Supplementary Note: Computed effects of side-chain substitutions in a nanobody directed at U101-liphistoxin-Lth1a_1

The target is U101-liphistoxin-Lth1a_1, a protein from the spider genus Liphistius; the sequence used may be one domain of it. The binder is a nanobody of 115 residues. Residues are counted sequentially along each chain, not by an antibody numbering scheme. Both the complexes and the binding outcomes described here are computed from models, not measured.

Target sequence: MKTLLVMAAVISYFGVYPGKMTGGWKDCSPEESKIKDFAKAAASNISQSSNSLYHSKMFCVTNAKSQVVSGIKYKIVFEMGPTVCKKNKANINIESCEPLEYSHPQTCSITVWDQPWRSSTKFYFEPCTPHVENKCNRG

Starting nanobody sequence: QVQLQESGGGLVQPGGSLRLSCAASGSDEPVKIMGWYRQPPGKQREWVATIISPDDIEYADSVKGRFAISRDNAKNTVYLQMNDLKPEDTAVYYCNAYLGVHESWGQGTQVTVSS

The site on the target combines three kinds of surface. Val68, Ile72 and Tyr74 lie on strands, with Ser70 and Gly71 in the loop between them. Pro116, Trp117 and Arg118 form a helical patch, and Lys26, Cys28, Glu32, Lys34 and Ile35 make up a more polar, charged edge. In the starting model, the nanobody's CDR1 places Glu29 in a salt bridge with target Lys26 and Ile33 against Val68, Ile72 and Trp117. From CDR2, Thr50 and Ile52 pack against Trp117, Asp56 hydrogen-bonds to Ser70, and Glu58 pairs with Arg118. From CDR3, Tyr98 covers Ile72, Pro116 and Trp117, Val101 sits against Glu32, Ile35 and Tyr74, and His102 hydrogen-bonds to Glu32. The starting nanobody is the first parent; each mutant below is compared with the parent current at that point.

Mutant 1. The substitutions are glutamate 58 to asparagine in CDR2 and histidine 102 to lysine in CDR3. The pair is expected to reduce affinity greatly, and the parent is retained. In the parent, Glu58 forms a salt bridge with target Arg118 and a hydrogen bond to Trp117, while His102 hydrogen-bonds to Glu32. The mutant's binding pose is too uncertain for its new contacts to be read. Asparagine carries no charge to offer Arg118, which may contribute, although the two substitutions are not separated.

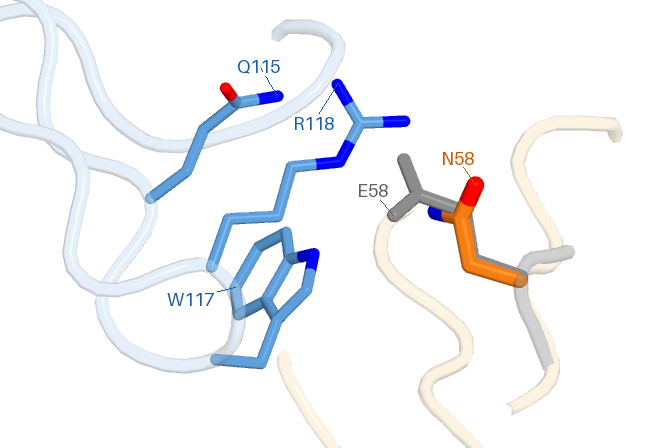
Glutamate 58 to asparagine, laid onto the parent's pose, with target residues Gln115, Trp117 and Arg118; the old side chain is gray, the new one orange and the target's residues blue. Each close-up shows one of several predicted models, with close polar atoms joined by dashes; some don't hold up in repeat predictions, and the text doesn't count them.

Mutant 2. Serine 53 to arginine and proline 54 to glutamate, both in CDR2, are combined with valine 101 to proline in CDR3. This mutant is predicted to bind more tightly and becomes the parent. Arg53 keeps the contact that Ser53 has with target Met21 and adds Val68. Residue 54 has no steady contact before or after. Pro101 still packs against Glu32 and Ile35, but exchanges Tyr74 for Lys34. The unchanged Tyr98 gains hydrogen bonds to Lys34, Tyr74 and Asp114. These added contacts plausibly account for the gain, but no single substitution can be credited.

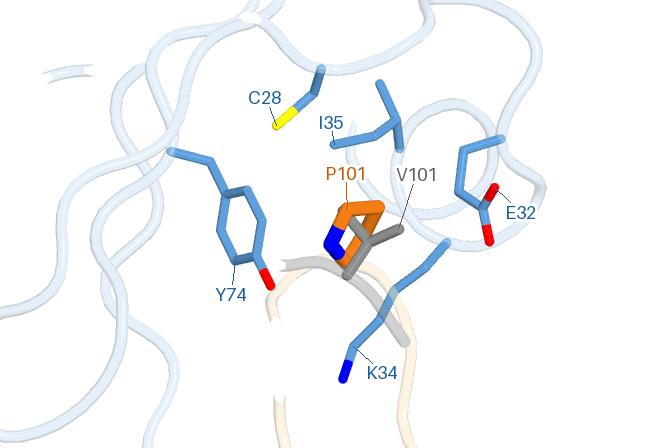
Valine 101 to proline, with target residues Cys28, Glu32, Lys34, Ile35 and Tyr74.

Mutant 3. Three CDR3 residues change together: tyrosine 98 to methionine, proline 101 to aspartate and histidine 102 to lysine. Predicted affinity falls steeply, so the parent stands. There, Tyr98 hydrogen-bonds to target Lys34, Tyr74 and Asp114 and packs against Ile72 and Pro116; Pro101 lies against Glu32, Lys34 and Ile35; His102 engages Glu32. No dependable pose emerges for the mutant. One likely problem is Asp101, whose negative charge would sit beside the like-charged Glu32.

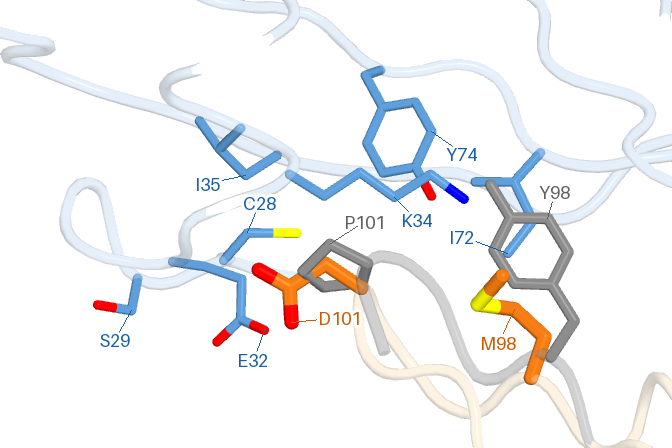
Tyrosine 98 to methionine and proline 101 to aspartate, laid onto the parent's pose, with target residues Cys28, Ser29, Glu32, Lys34, Ile35, Ile72 and Tyr74.

Mutant 4. The substitutions are tyrosine 98 to tryptophan, leucine 99 to tryptophan and glutamate 103 to proline, all in CDR3. The mutant is predicted to bind far more weakly, and the parent is unchanged. Besides the Tyr98 contacts described above, the parent has a hydrogen bond from the backbone of Leu99 to target Lys26; Glu103 only grazes Lys34 and Pro116. The mutant's placement is unreliable, so its contacts cannot be compared. Two bulky tryptophans side by side may be difficult to accommodate here, though proline 103 could also matter.

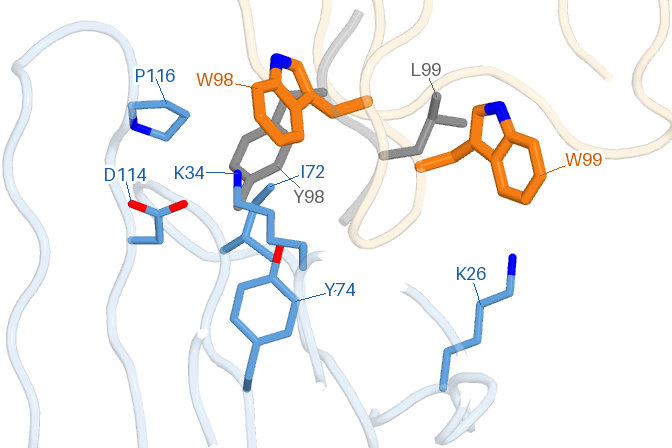
Tyrosine 98 to tryptophan and leucine 99 to tryptophan, with target residues Lys26, Lys34, Ile72, Tyr74, Asp114 and Pro116.

Mutant 5. Aspartate 56 to asparagine in CDR2 is paired with tyrosine 98 to arginine in CDR3. A large loss of affinity is predicted, and the parent is kept. Asp56 has no steady contact in this parent, whereas Asn56 packs against target Val68. Arg98 forms a salt bridge with Asp114, hydrogen-bonds to Thr121 and retains Pro116, but gives up Ile72, Lys34 and Tyr74. The nanobody also adopts a different pose. A charged side chain is probably a poor substitute for an aromatic one against Ile72, and the new salt bridge does not make up for the change.

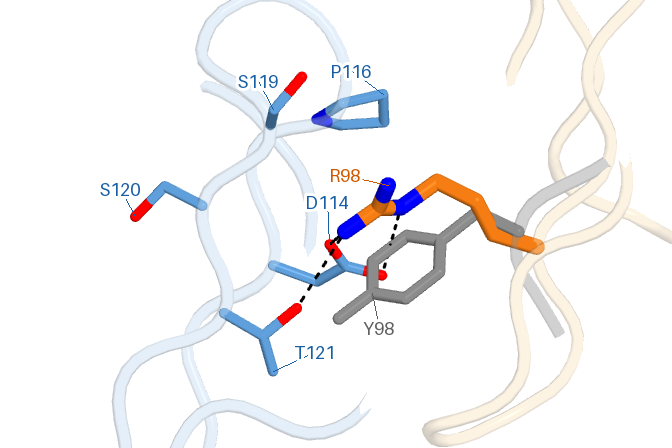
Tyrosine 98 to arginine, with the parent nanobody laid onto the mutant's pose and target residues Asp114, Pro116, Ser119, Ser120 and Thr121.

Mutant 6. Tyrosine 98 to leucine and proline 101 to glycine are introduced together in CDR3. Affinity is expected to be much reduced, leaving the parent in place. The parent's Tyr98 combines hydrogen bonds with packing on target Ile72 and Pro116, and its Pro101 covers Glu32, Lys34 and Ile35. The mutant yields no trustworthy pose. Glycine has no side chain with which to replace the packing of Pro101, a possible reason for the loss; the effect of Leu98 cannot be judged from this pair.

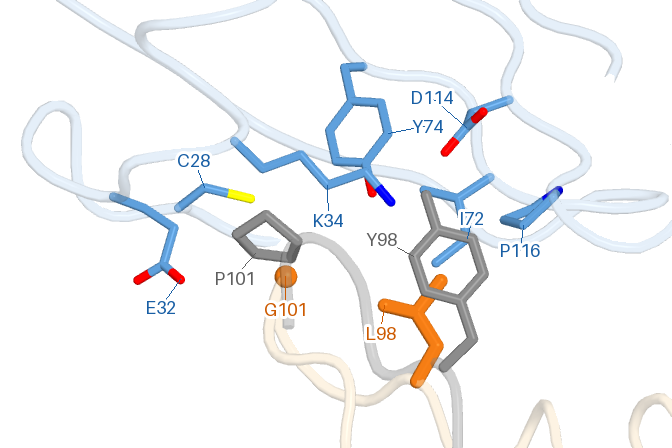
Tyrosine 98 to leucine and proline 101 to glycine, laid onto the parent's pose, with target residues Cys28, Glu32, Lys34, Ile72, Tyr74, Asp114 and Pro116.

Mutant 7. This CDR3 triple mutant carries glycine 100 to histidine, proline 101 to valine and histidine 102 to arginine. Predicted affinity is essentially unchanged, and the parent is retained. His100 packs against target Lys26, Val101 contacts Cys28, Glu32, Ile35 and Tyr74, and Arg102 forms a salt bridge with Glu32. Elsewhere, Glu29 pairs with Lys26 and Asp56 hydrogen-bonds to Ser70, but Tyr98 loses its hydrogen bonds to Lys34 and Tyr74. The gains and losses may roughly cancel.

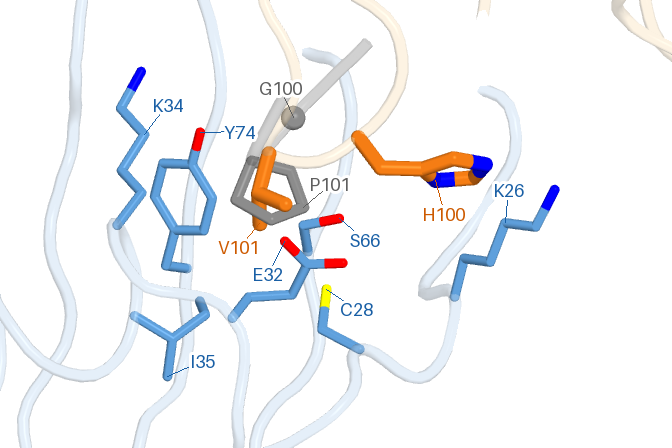
Proline 101 to valine and glycine 100 to histidine, with target residues Lys26, Cys28, Glu32, Lys34, Ile35, Ser66 and Tyr74.

Mutant 8. Threonine 50 to isoleucine and aspartate 56 to glutamate in CDR2 accompany tyrosine 98 to leucine in CDR3. The combination is expected to enhance affinity and is carried forward as the parent. Ile50 keeps the packing on target Trp117, and Glu56 gains a hydrogen bond to Ser70. Leu98 gives up the tyrosine's hydrogen bonds but still covers Ile72 and Pro116. Arg53 now hydrogen-bonds to the backbone of Val69, and the backbone of Gly100 to Tyr74, while Ile33 loses Trp117. The new polar contacts may outweigh those lost, but the three substitutions remain unseparated.

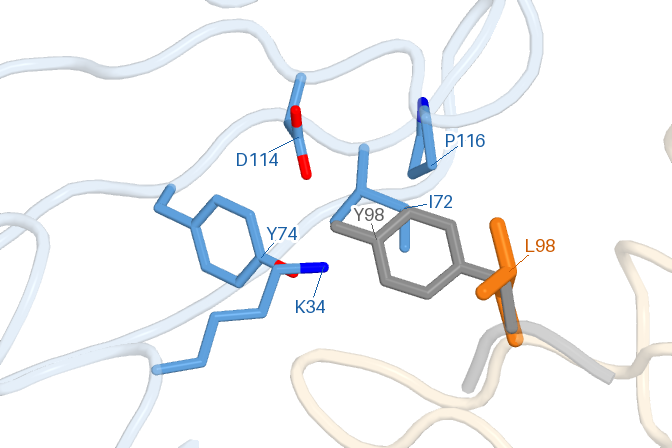
Tyrosine 98 to leucine, with target residues Lys34, Ile72, Tyr74, Asp114 and Pro116.

Mutant 9. Glutamate 58 to aspartate in CDR2 is joined by histidine 102 to arginine in CDR3. Predicted affinity rises, and this mutant becomes the parent. Asp58 preserves the salt bridge with target Arg118 but not the hydrogen bond to Trp117. His102 has no steady contact in the preceding parent; Arg102 packs against Glu32 and forms a salt bridge with it. Leu98 also reaches Trp117. The added pairing of opposite charges at Glu32 is a reasonable explanation, though not an isolated one.

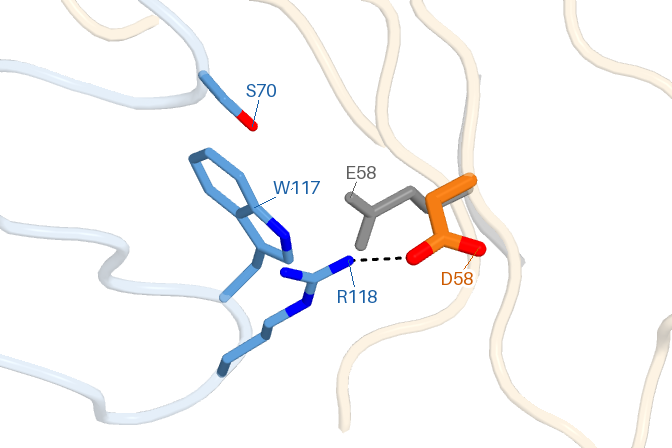
Glutamate 58 to aspartate, with target residues Ser70, Trp117 and Arg118.

Mutant 10. The substitutions are glutamate 29 to tryptophan and isoleucine 33 to serine in CDR1, with isoleucine 50 to tryptophan in CDR2. Binding is predicted to weaken severely, so the parent does not change. In it, Glu29 pairs with target Lys26, Ile33 packs against Val68 and Ile72, and Ile50 rests on Trp117. The mutant has no well-defined pose. Serine is small and polar, and probably cannot restore the hydrophobic packing of Ile33; the other two changes may be equally important.

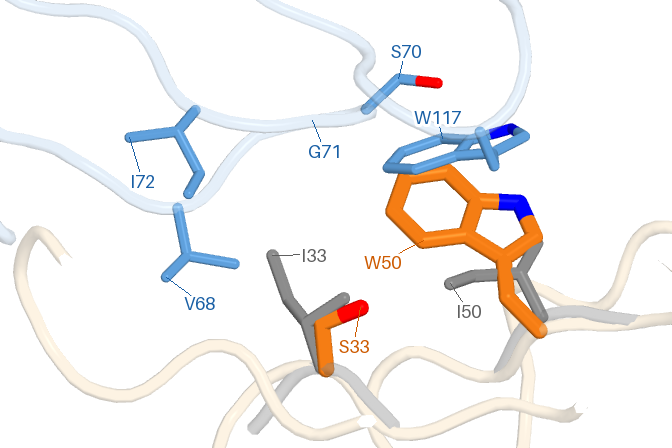
Isoleucine 33 to serine and isoleucine 50 to tryptophan, laid onto the parent's pose, with target residues Val68, Ser70, Gly71, Ile72 and Trp117.

Mutant 11. Glycine 100 to glutamate, proline 101 to methionine and arginine 102 to leucine are made together in CDR3. They are expected to reduce affinity markedly, and the parent is kept. Glu100 retains the backbone hydrogen bond to target Tyr74 and adds packing on Ile72. Met101 keeps Cys28, Glu32 and Ile35 but loses Tyr74, and Leu102 has no steady contact. The salt bridge between Glu29 and Lys26 also disappears. Uncharged leucine cannot replace the salt bridge of Arg102 with Glu32, which likely contributes.

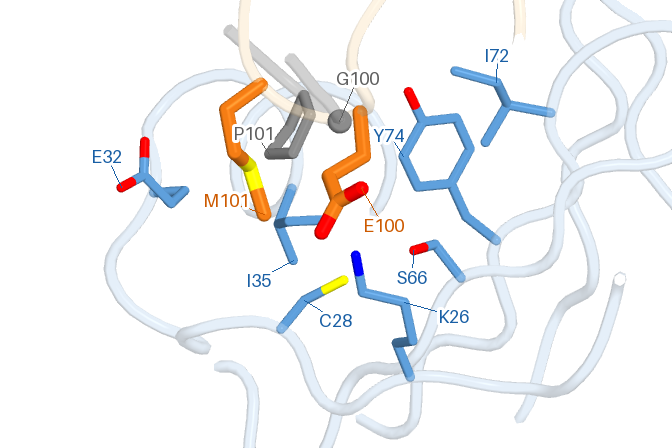
Proline 101 to methionine and glycine 100 to glutamate, with target residues Lys26, Cys28, Glu32, Ile35, Ser66, Ile72 and Tyr74.

Mutant 12. Two CDR2 residues are replaced: isoleucine 52 by leucine and aspartate 58 by proline. The mutant is predicted to bind much more weakly, and the parent remains. Ile52 packs there against target Ser70 and Trp117, and Asp58 holds the salt bridge with Arg118. The mutant's pose cannot be assigned with confidence. Proline has no charge with which to pair with Arg118, a probable factor, whereas isoleucine to leucine is a milder change whose share is unknown.

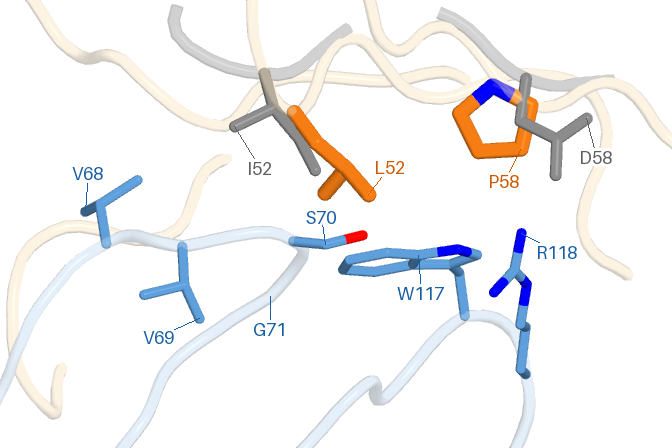
Isoleucine 52 to leucine and aspartate 58 to proline, laid onto the parent's pose, with target residues Val68, Val69, Ser70, Gly71, Trp117 and Arg118.

Mutant 13. Isoleucine 57 to threonine in CDR2 is combined with leucine 99 to glutamate in CDR3. This mutant is predicted to bind more tightly and replaces the parent. Neither position has a steady target contact before or after substitution. The visible differences are indirect: Trp47 now also packs against target Arg118, and Arg53 against Val69. The contacts do not show how the two substitutions would produce these changes, so the gain is largely unexplained.

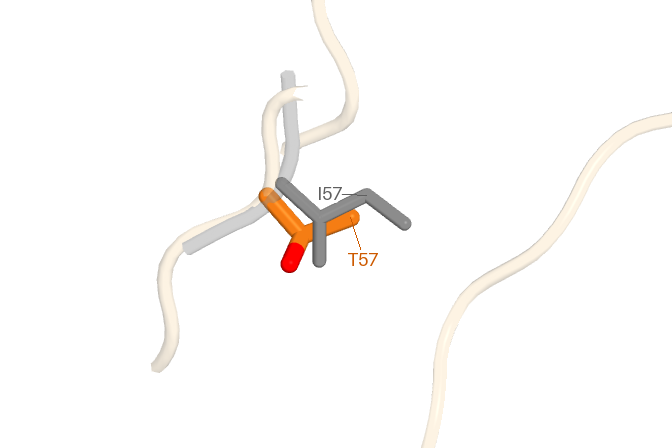
Isoleucine 57 to threonine, with no target residue close enough to be drawn.

Mutant 14. Isoleucine 50 to phenylalanine in CDR2 is tested with leucine 98 to phenylalanine and glycine 100 to tyrosine in CDR3. A large fall in affinity is predicted, and the parent is retained. Phe50 still packs on target Trp117, but Phe98 keeps only Pro116, losing Ile72 and Trp117. Tyr100 reaches Cys28, Glu32, Ile35 and Tyr74, while Pro101 loses Cys28 and Ile35 and Ile52 loses Ser70. The pose shifts as well. The added aromatic bulk may displace neighboring contacts, although which residue is responsible is unresolved.

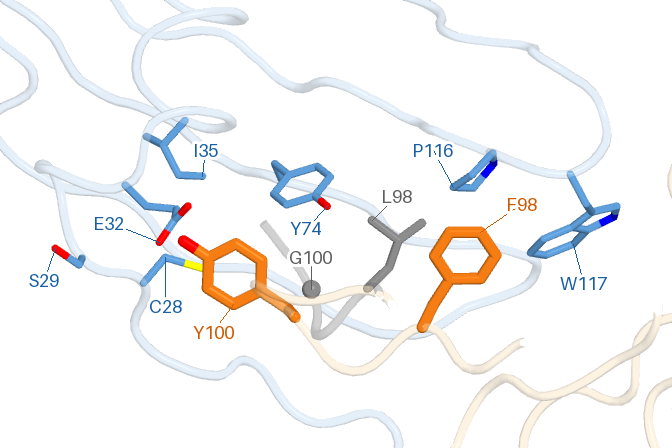
Glycine 100 to tyrosine and leucine 98 to phenylalanine, with target residues Cys28, Ser29, Glu32, Ile35, Tyr74, Pro116 and Trp117.

Mutant 15. The substitutions are arginine 53 to leucine in CDR2 and proline 101 to valine in CDR3. Affinity is expected to drop substantially, and the parent stands. Arg53 hydrogen-bonds to the backbone of target Val68 and Val69; Leu53 packs against Met21, Thr22 and Val68 instead. Val101 keeps Glu32, Ile35 and Tyr74 but not Cys28, and Arg102 no longer packs against Glu32. Leucine's side chain cannot form the hydrogen bonds that arginine makes, a likely part of the loss.

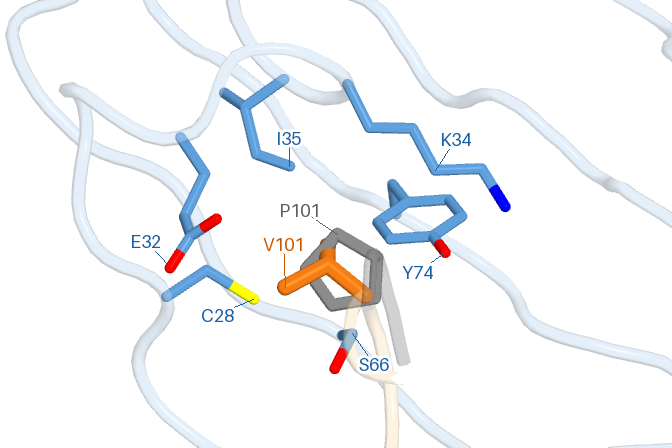
Proline 101 to valine, with target residues Cys28, Glu32, Lys34, Ile35, Ser66 and Tyr74.

The best design overall is mutant 13, which is predicted to bind far more tightly than the starting nanobody. It differs from the start at ten positions: Ile50, Arg53, Glu54, Glu56, Thr57, Asp58, Leu98, Glu99, Pro101 and Arg102.

Final nanobody sequence: QVQLQESGGGLVQPGGSLRLSCAASGSDEPVKIMGWYRQPPGKQREWVAIIIREDETDYADSVKGRFAISRDNAKNTVYLQMNDLKPEDTAVYYCNALEGPRESWGQGTQVTVSS

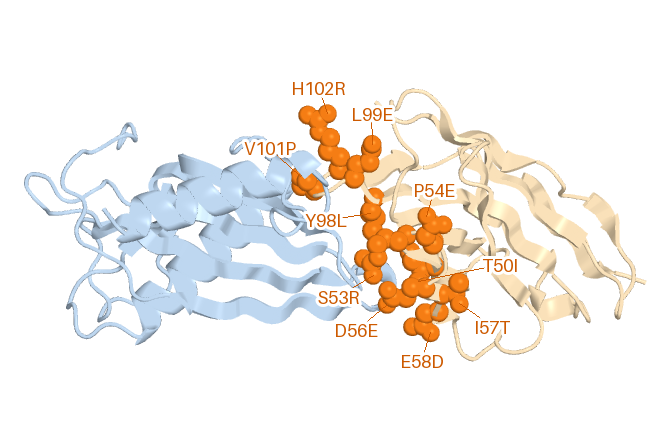
The whole final complex, with the target in pale blue, the nanobody in pale orange and the side chains that differ from the start as orange spheres.

What this target wants from a binder, as far as the predictions indicate, is a hydrophobic center framed by matched charges. For the center, they favor isoleucine at 33, 50 and 52 and leucine at 98, packed against target Val68, Ile72, Pro116 and Trp117. Tyrosine 98 also serves in earlier parents, but methionine, tryptophan, arginine and phenylalanine there all occur in mutants predicted to be much weaker, always alongside other changes.

Around that center, the predictions favor an acid at 58 facing Arg118, Glu29 facing Lys26 and Arg102 facing Glu32. Both mutants lacking an acid at 58 fare badly, as does the one with leucine at 102. Positive charge alone may not suffice at 102, since both mutants with lysine there also fail, in company with other substitutions. Arg53, bonding to the strand backbone, and Glu56, bonding to Ser70, complete the polar contacts.

At 101, compact proline is favored; valine is tolerated in one combination but not in another, and aspartate, glycine and methionine appear only in weaker mutants. Gly100 is best left small: histidine is neutral in its combination, while glutamate and tyrosine accompany large losses. The things to avoid are therefore lost charge pairs, negative charge near Glu32 and extra bulk in CDR3. Because nearly every lesson comes from combined substitutions, each is a computed preference to be tested singly.